A surface that mixes exposed hydrophobic groups with charged ones poses a double problem: a binder must cover the former without stripping the latter of water or polar partners. The site considered here, on ferrous iron transport protein A from an Omnitrophica bacterium, combines a phenylalanine and a proline in a loop with glutamine and aliphatic residues on strands and charged residues on helices.

The target sequence is: MRFRFRGNPVKNTCDNILPLAKLKVGQKGVVAYLQTANRQRLQKIMAMGILPGKTITLLQKFPSYVFQVGLSQFAVDRELAEAIILQDVDRIN

The starting antibody Fv is: VH: QVQLKQSGPGLVQPSQSLSITCTVSGFSLSGYSVHWVRQSPGKGLEWLGVITKLGIKNYNTPFTSRLSINKDNSKSQVFFKMNSLQSNDTAIYYCARQGDDDDIPMAYWGQGTLVTVSA VL: DILLTQSPVILSVSPGERVSFSCRASQSVDDDLHWYQQRTNGSPRLLIKYASESVSGIPSRFSGSGSGTDFTLSINSVESEDIADYYCQQLYDRQSTFGAGTKLELK

Predicted structure:
Amino acid sequence: MRFRFRGNPVKNTCDNILPLAKLKVGQKGVVAYLQTANRQRLQKIMAMGILPGKTITLLQKFPSYVFQVGLSQFAVDRELAEAIILQDVDRIN
Amino acid sequence: QVQLKQSGPGLVQPSQSLSITCTVSGFSLSGYSVHWVRQSPGKGLEWLGVITKLGIKNYNTPFTSRLSINKDNSKSQVFFKMNSLQSNDTAIYYCARQGDDDDIPMAYWGQGTLVTVSA
Amino acid sequence: DILLTQSPVILSVSPGERVSFSCRASQSVDDDLHWYQQRTNGSPRLLIKYASESVSGIPSRFSGSGSGTDFTLSINSVESEDIADYYCQQLYDRQSTFGAGTKLELK
Repeated sequence: MRFRFRGNPVKNTCDNILPLAKLKVGQKGVVAYLQTANRQRLQKIMAMGILPGKTITLLQKFPSYVFQVGLSQFAVDRELAEAIILQDVDRIN
Repeated sequence: QVQLKQSGPGLVQPSQSLSITCTVSGFSLSGYSVHWVRQSPGKGLEWLGVITKLGIKNYNTPFTSRLSINKDNSKSQVFFKMNSLQSNDTAIYYCARQGDDDDIPMAYWGQGTLVTVSA
Repeated sequence: DILLTQSPVILSVSPGERVSFSCRASQSVDDDLHWYQQRTNGSPRLLIKYASESVSGIPSRFSGSGSGTDFTLSINSVESEDIADYYCQQLYDRQSTFGAGTKLELK
């Protein structure tokens, strides 16, 4: 095990990079990239304005993933929420 | 302390509607989702639907045509309505709140409302 | 819908014994599998969340394990107050389901 202030094994708690589906409610992150082989899903995500650099806040995980981008809220399924990869994820404290 | 107190009828005639009010205290409905679950003889527990803290609703597929869940945050009340009851809808109906810290499973339950649909 | 199959239907044990309850999902639910206890005439009570996480106020003799499709609830030393029905629930899918339950009784 490593020192905590050395960013530990950033190990398994890589707070910087996570799929949207893995955030806790109330957390936010910045879109890093979109990860899906499904072209229709990719087009849907981009049409929603979800592009690298956008800030996303997770609002709900059940029964669907609800998140906010700017002034807009979107409700999506798990597969779409797994395709949105975030960086610089904030902690809830 | 968190409490969910249920009202509603004990006896319903076939084809009539069921209405149950779940009155909550110790928390704000704007912060927590409330689920509805029923329990019938021989079937165990059956999830019926949810109204989320955001007001988003989702119903179990067999009930989508006859179930309506609503709430009034200012009155601390969740309303359950189900139409067209038949004898196989005889059950104990529960409202239940999600856990603290946005935990999804239902950590706080109402006392249950026994609903009997007469023959 | 995701089917949850609980086995056995009834567990008969002596006080102090270790007991395990099985719940199997028809498809993966990751760790979105939760366990409830229901005593006679009582409302359900959350015992274990997210397959293995403890719940405040629940005795430490209760534990859970598993992920994906195969899940186990265990009581390491059964007490008379543990006589109840036990249910698993998945909240992975937007259409949540419960298992049919396992009844725990004393010999």

All complexes are modelled, and the binding outcomes are predicted from them rather than measured. Numbering is sequential along each chain. Binder residues are labelled heavy or light, and unlabelled residues belong to the target.

Initially, heavy H35, heavy W47, heavy I104 and light L91 surround F62, while heavy V50, heavy N58 and light R94 meet P63. Heavy CDR-H2 also covers Q60, and light D32 forms a salt bridge with R78. Each round modifies the parent, the best design so far.

Round 1 combines heavy D102F, where aspartate rests against V25, with light D93E, where aspartate grazes F62. The result is a large predicted loss. No reliable pose emerges, leaving the cause unclear.

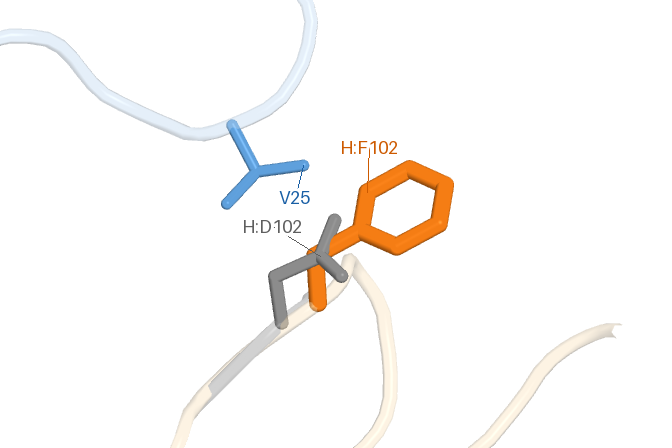
Heavy D102F is shown near V25, with the old side chain gray, the new one orange and the target blue. Dashes in these pictures mark polar contacts in a single prediction; some don't hold up in repeat predictions, and the text doesn't count them.

Round 2 makes the replacement light L91I at a leucine lying against F62. This is predicted to impair binding. Isoleucine still meets F62 and heavy D103 reaches Q60, but heavy L54 leaves Q60 and heavy D102 leaves V25. Branching nearer the backbone may shift how the Fv sits.

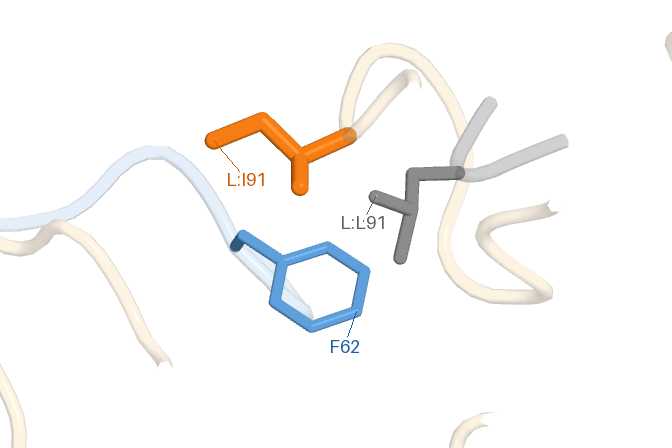
Light L91I is shown beside F62.

Round 3 pairs heavy D102V, at the V25 contact, with light Y92Q, whose tyrosine lies against R78 and makes a backbone hydrogen bond to it. The variant is expected to be a much weaker binder. It cannot be placed with confidence; losing the ring beside arginine is one possible cause.

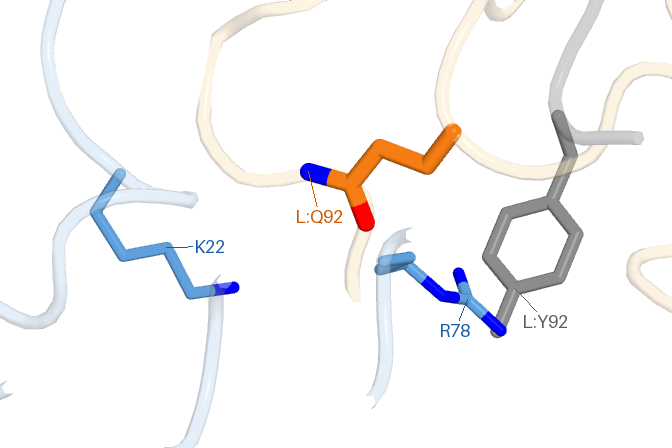
Light Y92Q appears with K22 and R78.

In round 4, light Y92F removes the hydroxyl from the tyrosine at R78, and light S96T enlarges a serine that brushes F62. A predicted loss follows. Phenylalanine preserves both interactions with R78 and threonine sits against F62, so the contacts offer no explanation.

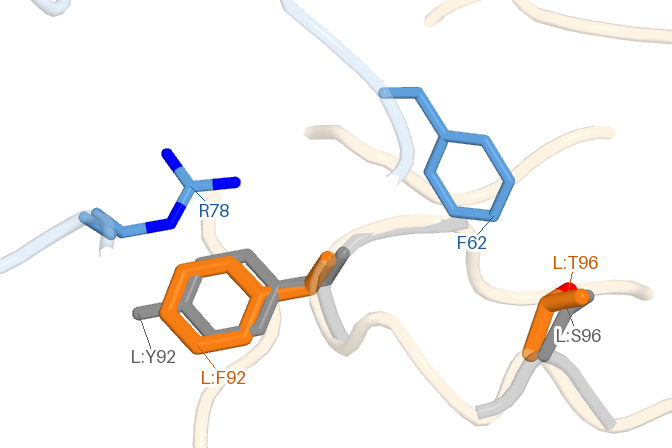
Light Y92F and light S96T appear with F62 and R78.

Round 5 lengthens a valine touching P63, through heavy V50L, and removes the ring at R78, through light Y92G. Together they are predicted to impair binding severely. Without a dependable pose, crowding at P63 and a looser light loop remain conjectures.

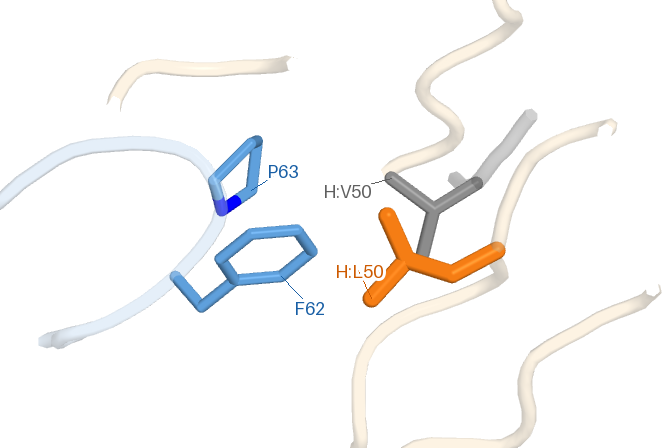
Heavy V50L is drawn with F62 and P63.

Round 6 introduces heavy T52S, where threonine both presses against Q60 and hydrogen bonds to it. This brings a predicted gain, and the variant becomes the parent. Serine keeps the hydrogen bond, and heavy K53 gains one to the L59 backbone, although light R94 leaves P63. Removing the methyl group may let CDR-H2 settle more comfortably against the strand.

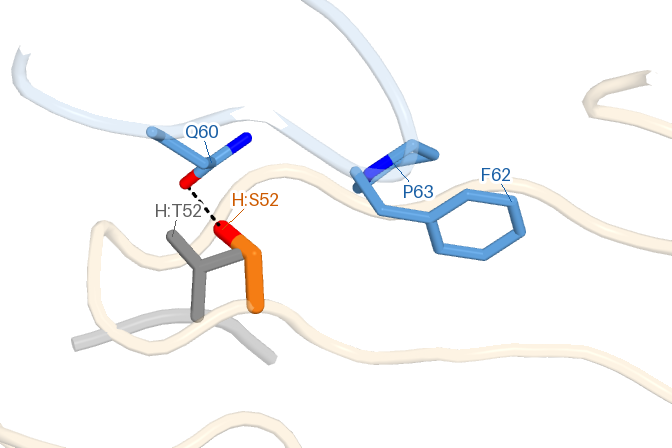
Heavy T52S is shown with Q60, F62 and P63.

Round 7 alters the residues touching V25 and R78 with heavy D102I and light Y92G. The predicted loss is large. The pose is again uncertain, as it is when the same glycine appears in round 5, but neither round isolates that replacement.

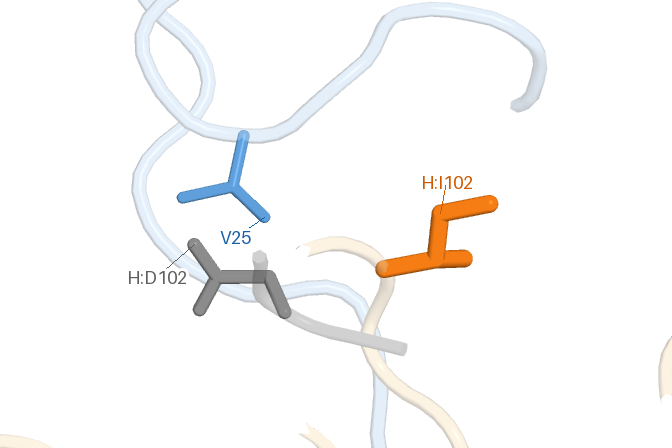
Heavy D102I appears near V25, with the variant laid onto the parent's pose.

Round 8 combines heavy L54P, at a leucine covering Q60 and V66, with light Y92F at the R78 contact. A much weaker binder is expected. No trustworthy complex results, though proline could plausibly distort CDR-H2 while giving up leucine's reach.

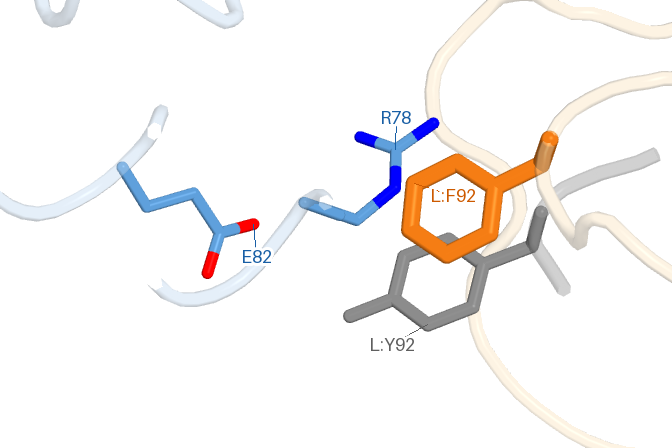
Light Y92F is drawn with R78 and E82.

Round 9 changes only the tyrosine resting on R78, through light Y92K. This is predicted to impair binding greatly. Lysine puts a positive charge close to the arginine, so repulsion probably takes the place of favorable aromatic packing.

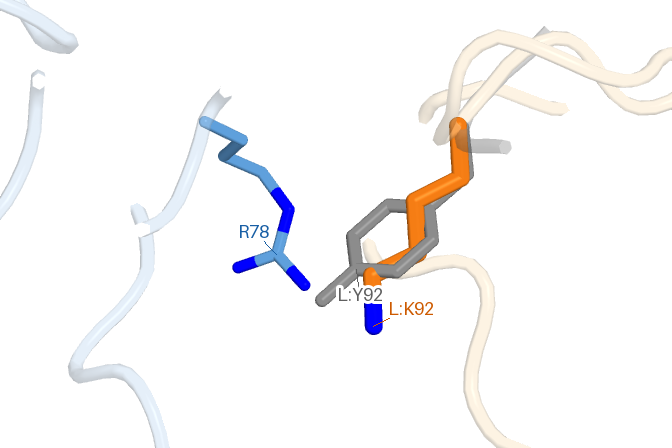
Light Y92K appears beside R78, with the parent laid onto the new pose.

Round 10 makes heavy K53R, replacing the lysine that hydrogen bonds to the L59 backbone. The outcome is a predicted loss. Arginine lies against V25 instead, and heavy D102 gains a hydrogen bond to the V25 backbone. These contacts apparently do not compensate for leaving the strand, even with the charge conserved.

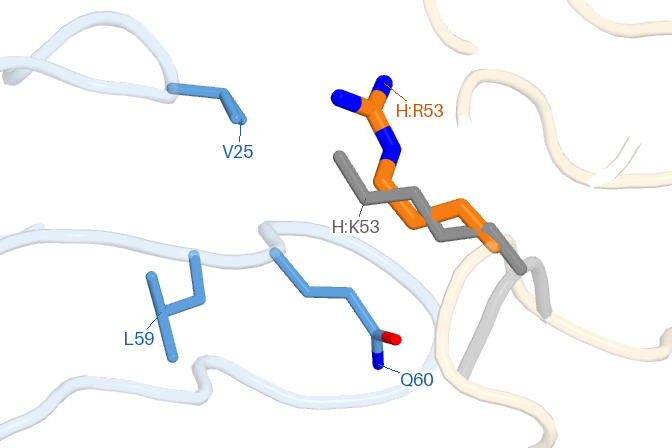
Heavy K53R is shown with V25, L59 and Q60.

Round 11 joins heavy L54Y, at the leucine on Q60 and V66, with heavy D102T, at the aspartate on V25. Predicted binding is essentially unchanged, and the parent stays. Tyrosine extends its coverage to L59 and light D93 meets R78, while threonine only skims V25. Added and diminished packing may cancel.

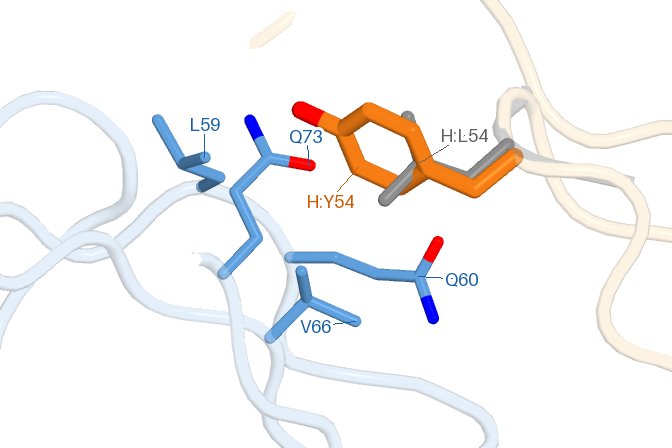
Heavy L54Y appears with L59, Q60, V66 and Q73, with the parent laid onto the new pose.

Round 12 puts aromatic rings in place of the asparagine touching P63 and the aspartate touching V25, through heavy N58Y and heavy D102F. The variant is expected to be a far weaker binder. Both rings keep those partners, so the contacts do not explain the result, although heavy D102F also accompanies the predicted loss in round 1.

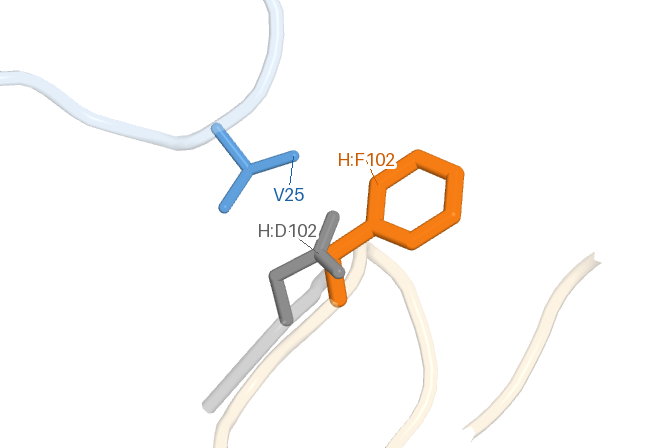
Heavy D102F is drawn beside V25.

Round 13 couples heavy S33Y, at a serine on the fringe of F62, with light Y92F at the R78 contact. There is a large predicted loss. The binding geometry is unresolved, but tyrosine may be too bulky for the space beside F62.

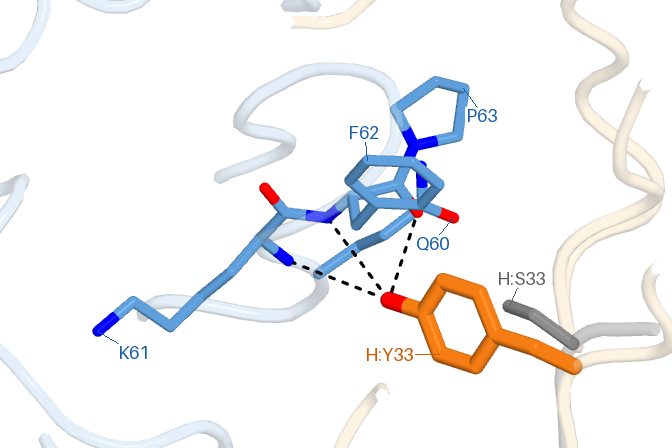
Heavy S33Y is shown with Q60, K61, F62 and P63.

Round 14 introduces heavy N58H and heavy I104P, whose original residues contact P63 and F62 respectively. The pair is predicted to improve binding and is carried forward. Histidine stays on P63, and proline meets K61 as well as F62. Light D31 gains a salt bridge with K22, while heavy D102 leaves V25. Proline may hold CDR-H3 in a suitable shape, though the two contributions cannot be separated.

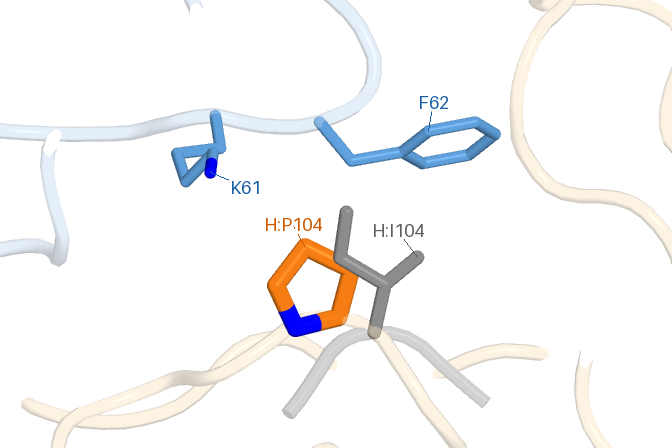
Heavy I104P appears with K61 and F62.

In round 15, heavy K53S shortens the lysine bonded to the L59 backbone, and light Y92W enlarges the ring at R78. A much weaker binder is expected. Tryptophan retains the packing and backbone hydrogen bond with R78, but serine loses the L59 bond and scarcely reaches Q60. Heavy P104 leaves K61 as heavy D102 regains V25. A looser hold on the strand may contribute.

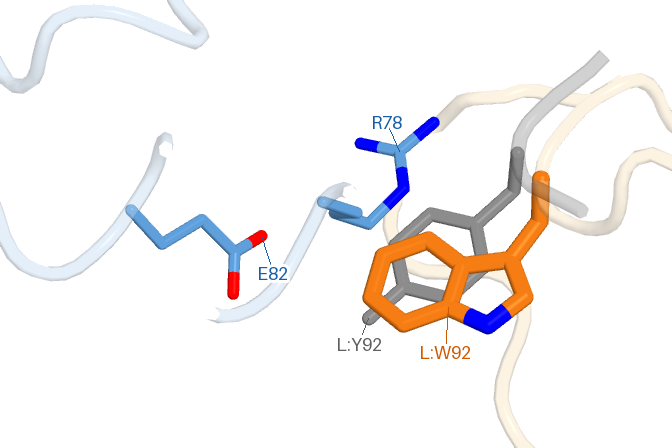
Light Y92W is shown with R78 and E82.

Round 16 tests heavy S52N, at the serine hydrogen bonded to Q60, with heavy P104L, at the proline against K61 and F62. These are predicted to impair binding sharply. No convincing pose is found; the larger side chains may fit poorly, or CDR-H3 may lose useful rigidity.

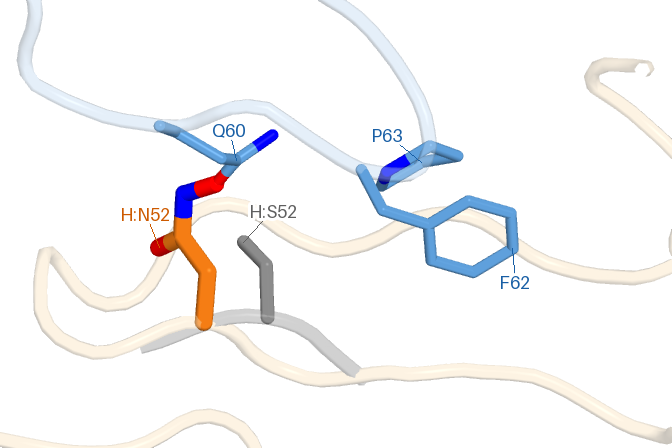
Heavy S52N is drawn with Q60, F62 and P63.

Round 17 combines heavy K53L, at the lysine bonded to the L59 backbone, with light D30S, at an aspartate forming a salt bridge with K22. A predicted gain makes this the new parent. Leucine lies against Q60, and serine hydrogen bonds to R78 and E82. Packing also develops between heavy S52 and Q60, heavy L54 and L59, and heavy D101 and K24, although light Y92 loses its backbone hydrogen bond to R78. Leucine may hold the strand through packing, while a neutral hydroxyl can suit both a basic and an acidic neighbor. Either replacement, or both, could be responsible.

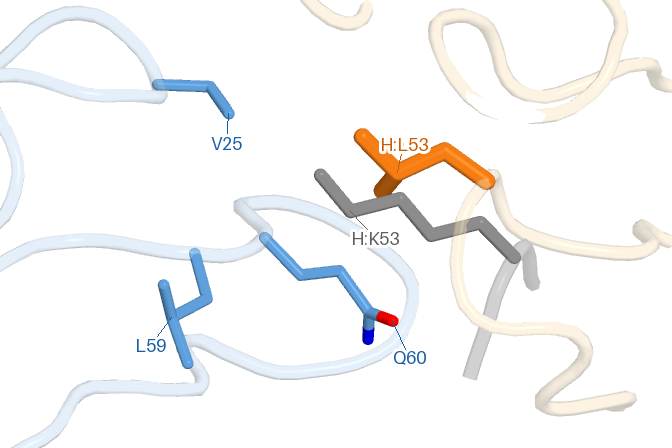
Heavy K53L appears with V25, L59 and Q60.

Round 18 makes light S96L, at the serine in marginal contact with F62. The predicted loss is large. Leucine reaches F62, but light S30 loses its hydrogen bonds to R78 and E82, suggesting that the added bulk displaces the light chain.

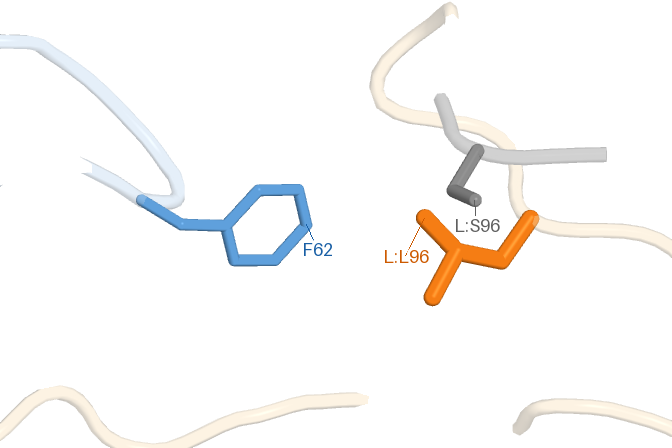
Light S96L is shown beside F62.

The best design overall comes from round 17 and is expected to be a much stronger binder than the starting Fv, with a confidently modelled interface. It carries heavy T52S, heavy K53L, heavy N58H, heavy I104P and light D30S.

Its sequence is: VH: QVQLKQSGPGLVQPSQSLSITCTVSGFSLSGYSVHWVRQSPGKGLEWLGVISLLGIKHYNTPFTSRLSINKDNSKSQVFFKMNSLQSNDTAIYYCARQGDDDDPPMAYWGQGTLVTVSA VL: DILLTQSPVILSVSPGERVSFSCRASQSVSDDLHWYQQRTNGSPRLLIKYASESVSGIPSRFSGSGSGTDFTLSINSVESEDIADYYCQQLYDRQSTFGAGTKLELK

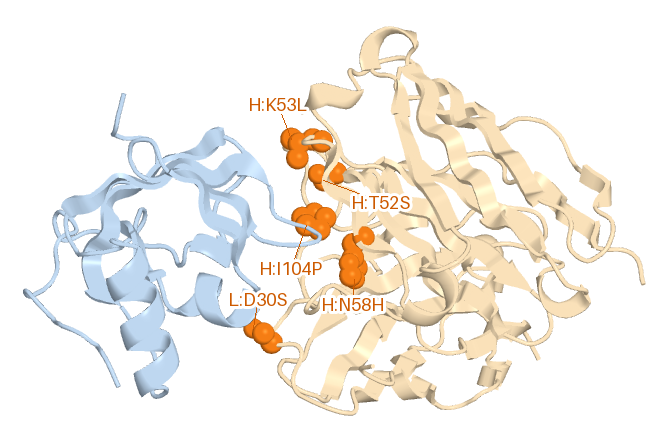
The final complex shows the target in pale blue and the binder in pale orange, with side chains that differ from the start as orange spheres.

The predictions favor a close enclosure of F62 by heavy H35, heavy W47, heavy V50, heavy P104 and light L91, with heavy V50, heavy I56, heavy H58 and light R94 around P63. More contact here need not help, since both variants that enlarge light S96 touch F62 more fully yet give predicted losses. Along the strands, the preference is for a small hydrogen bonding residue, heavy S52, facing Q60, followed by heavy L53 and heavy L54, whose hydrophobic side chains together cover L59, Q60 and V66.

At the charged helices, the models favor acidic light D31 and light D32 opposite the basic K22 and R78 patch, neutral polar light S30 between R78 and E82, and light Y92 against R78. They argue against a positive charge in place of that tyrosine, isoleucine at light L91 and extra bulk at light S96. Less certainly, because these replacements occur only in pairs, they also disfavor other rings at light Y92, hydrophobic residues at heavy D102, tyrosine at heavy S33 and proline at heavy L54.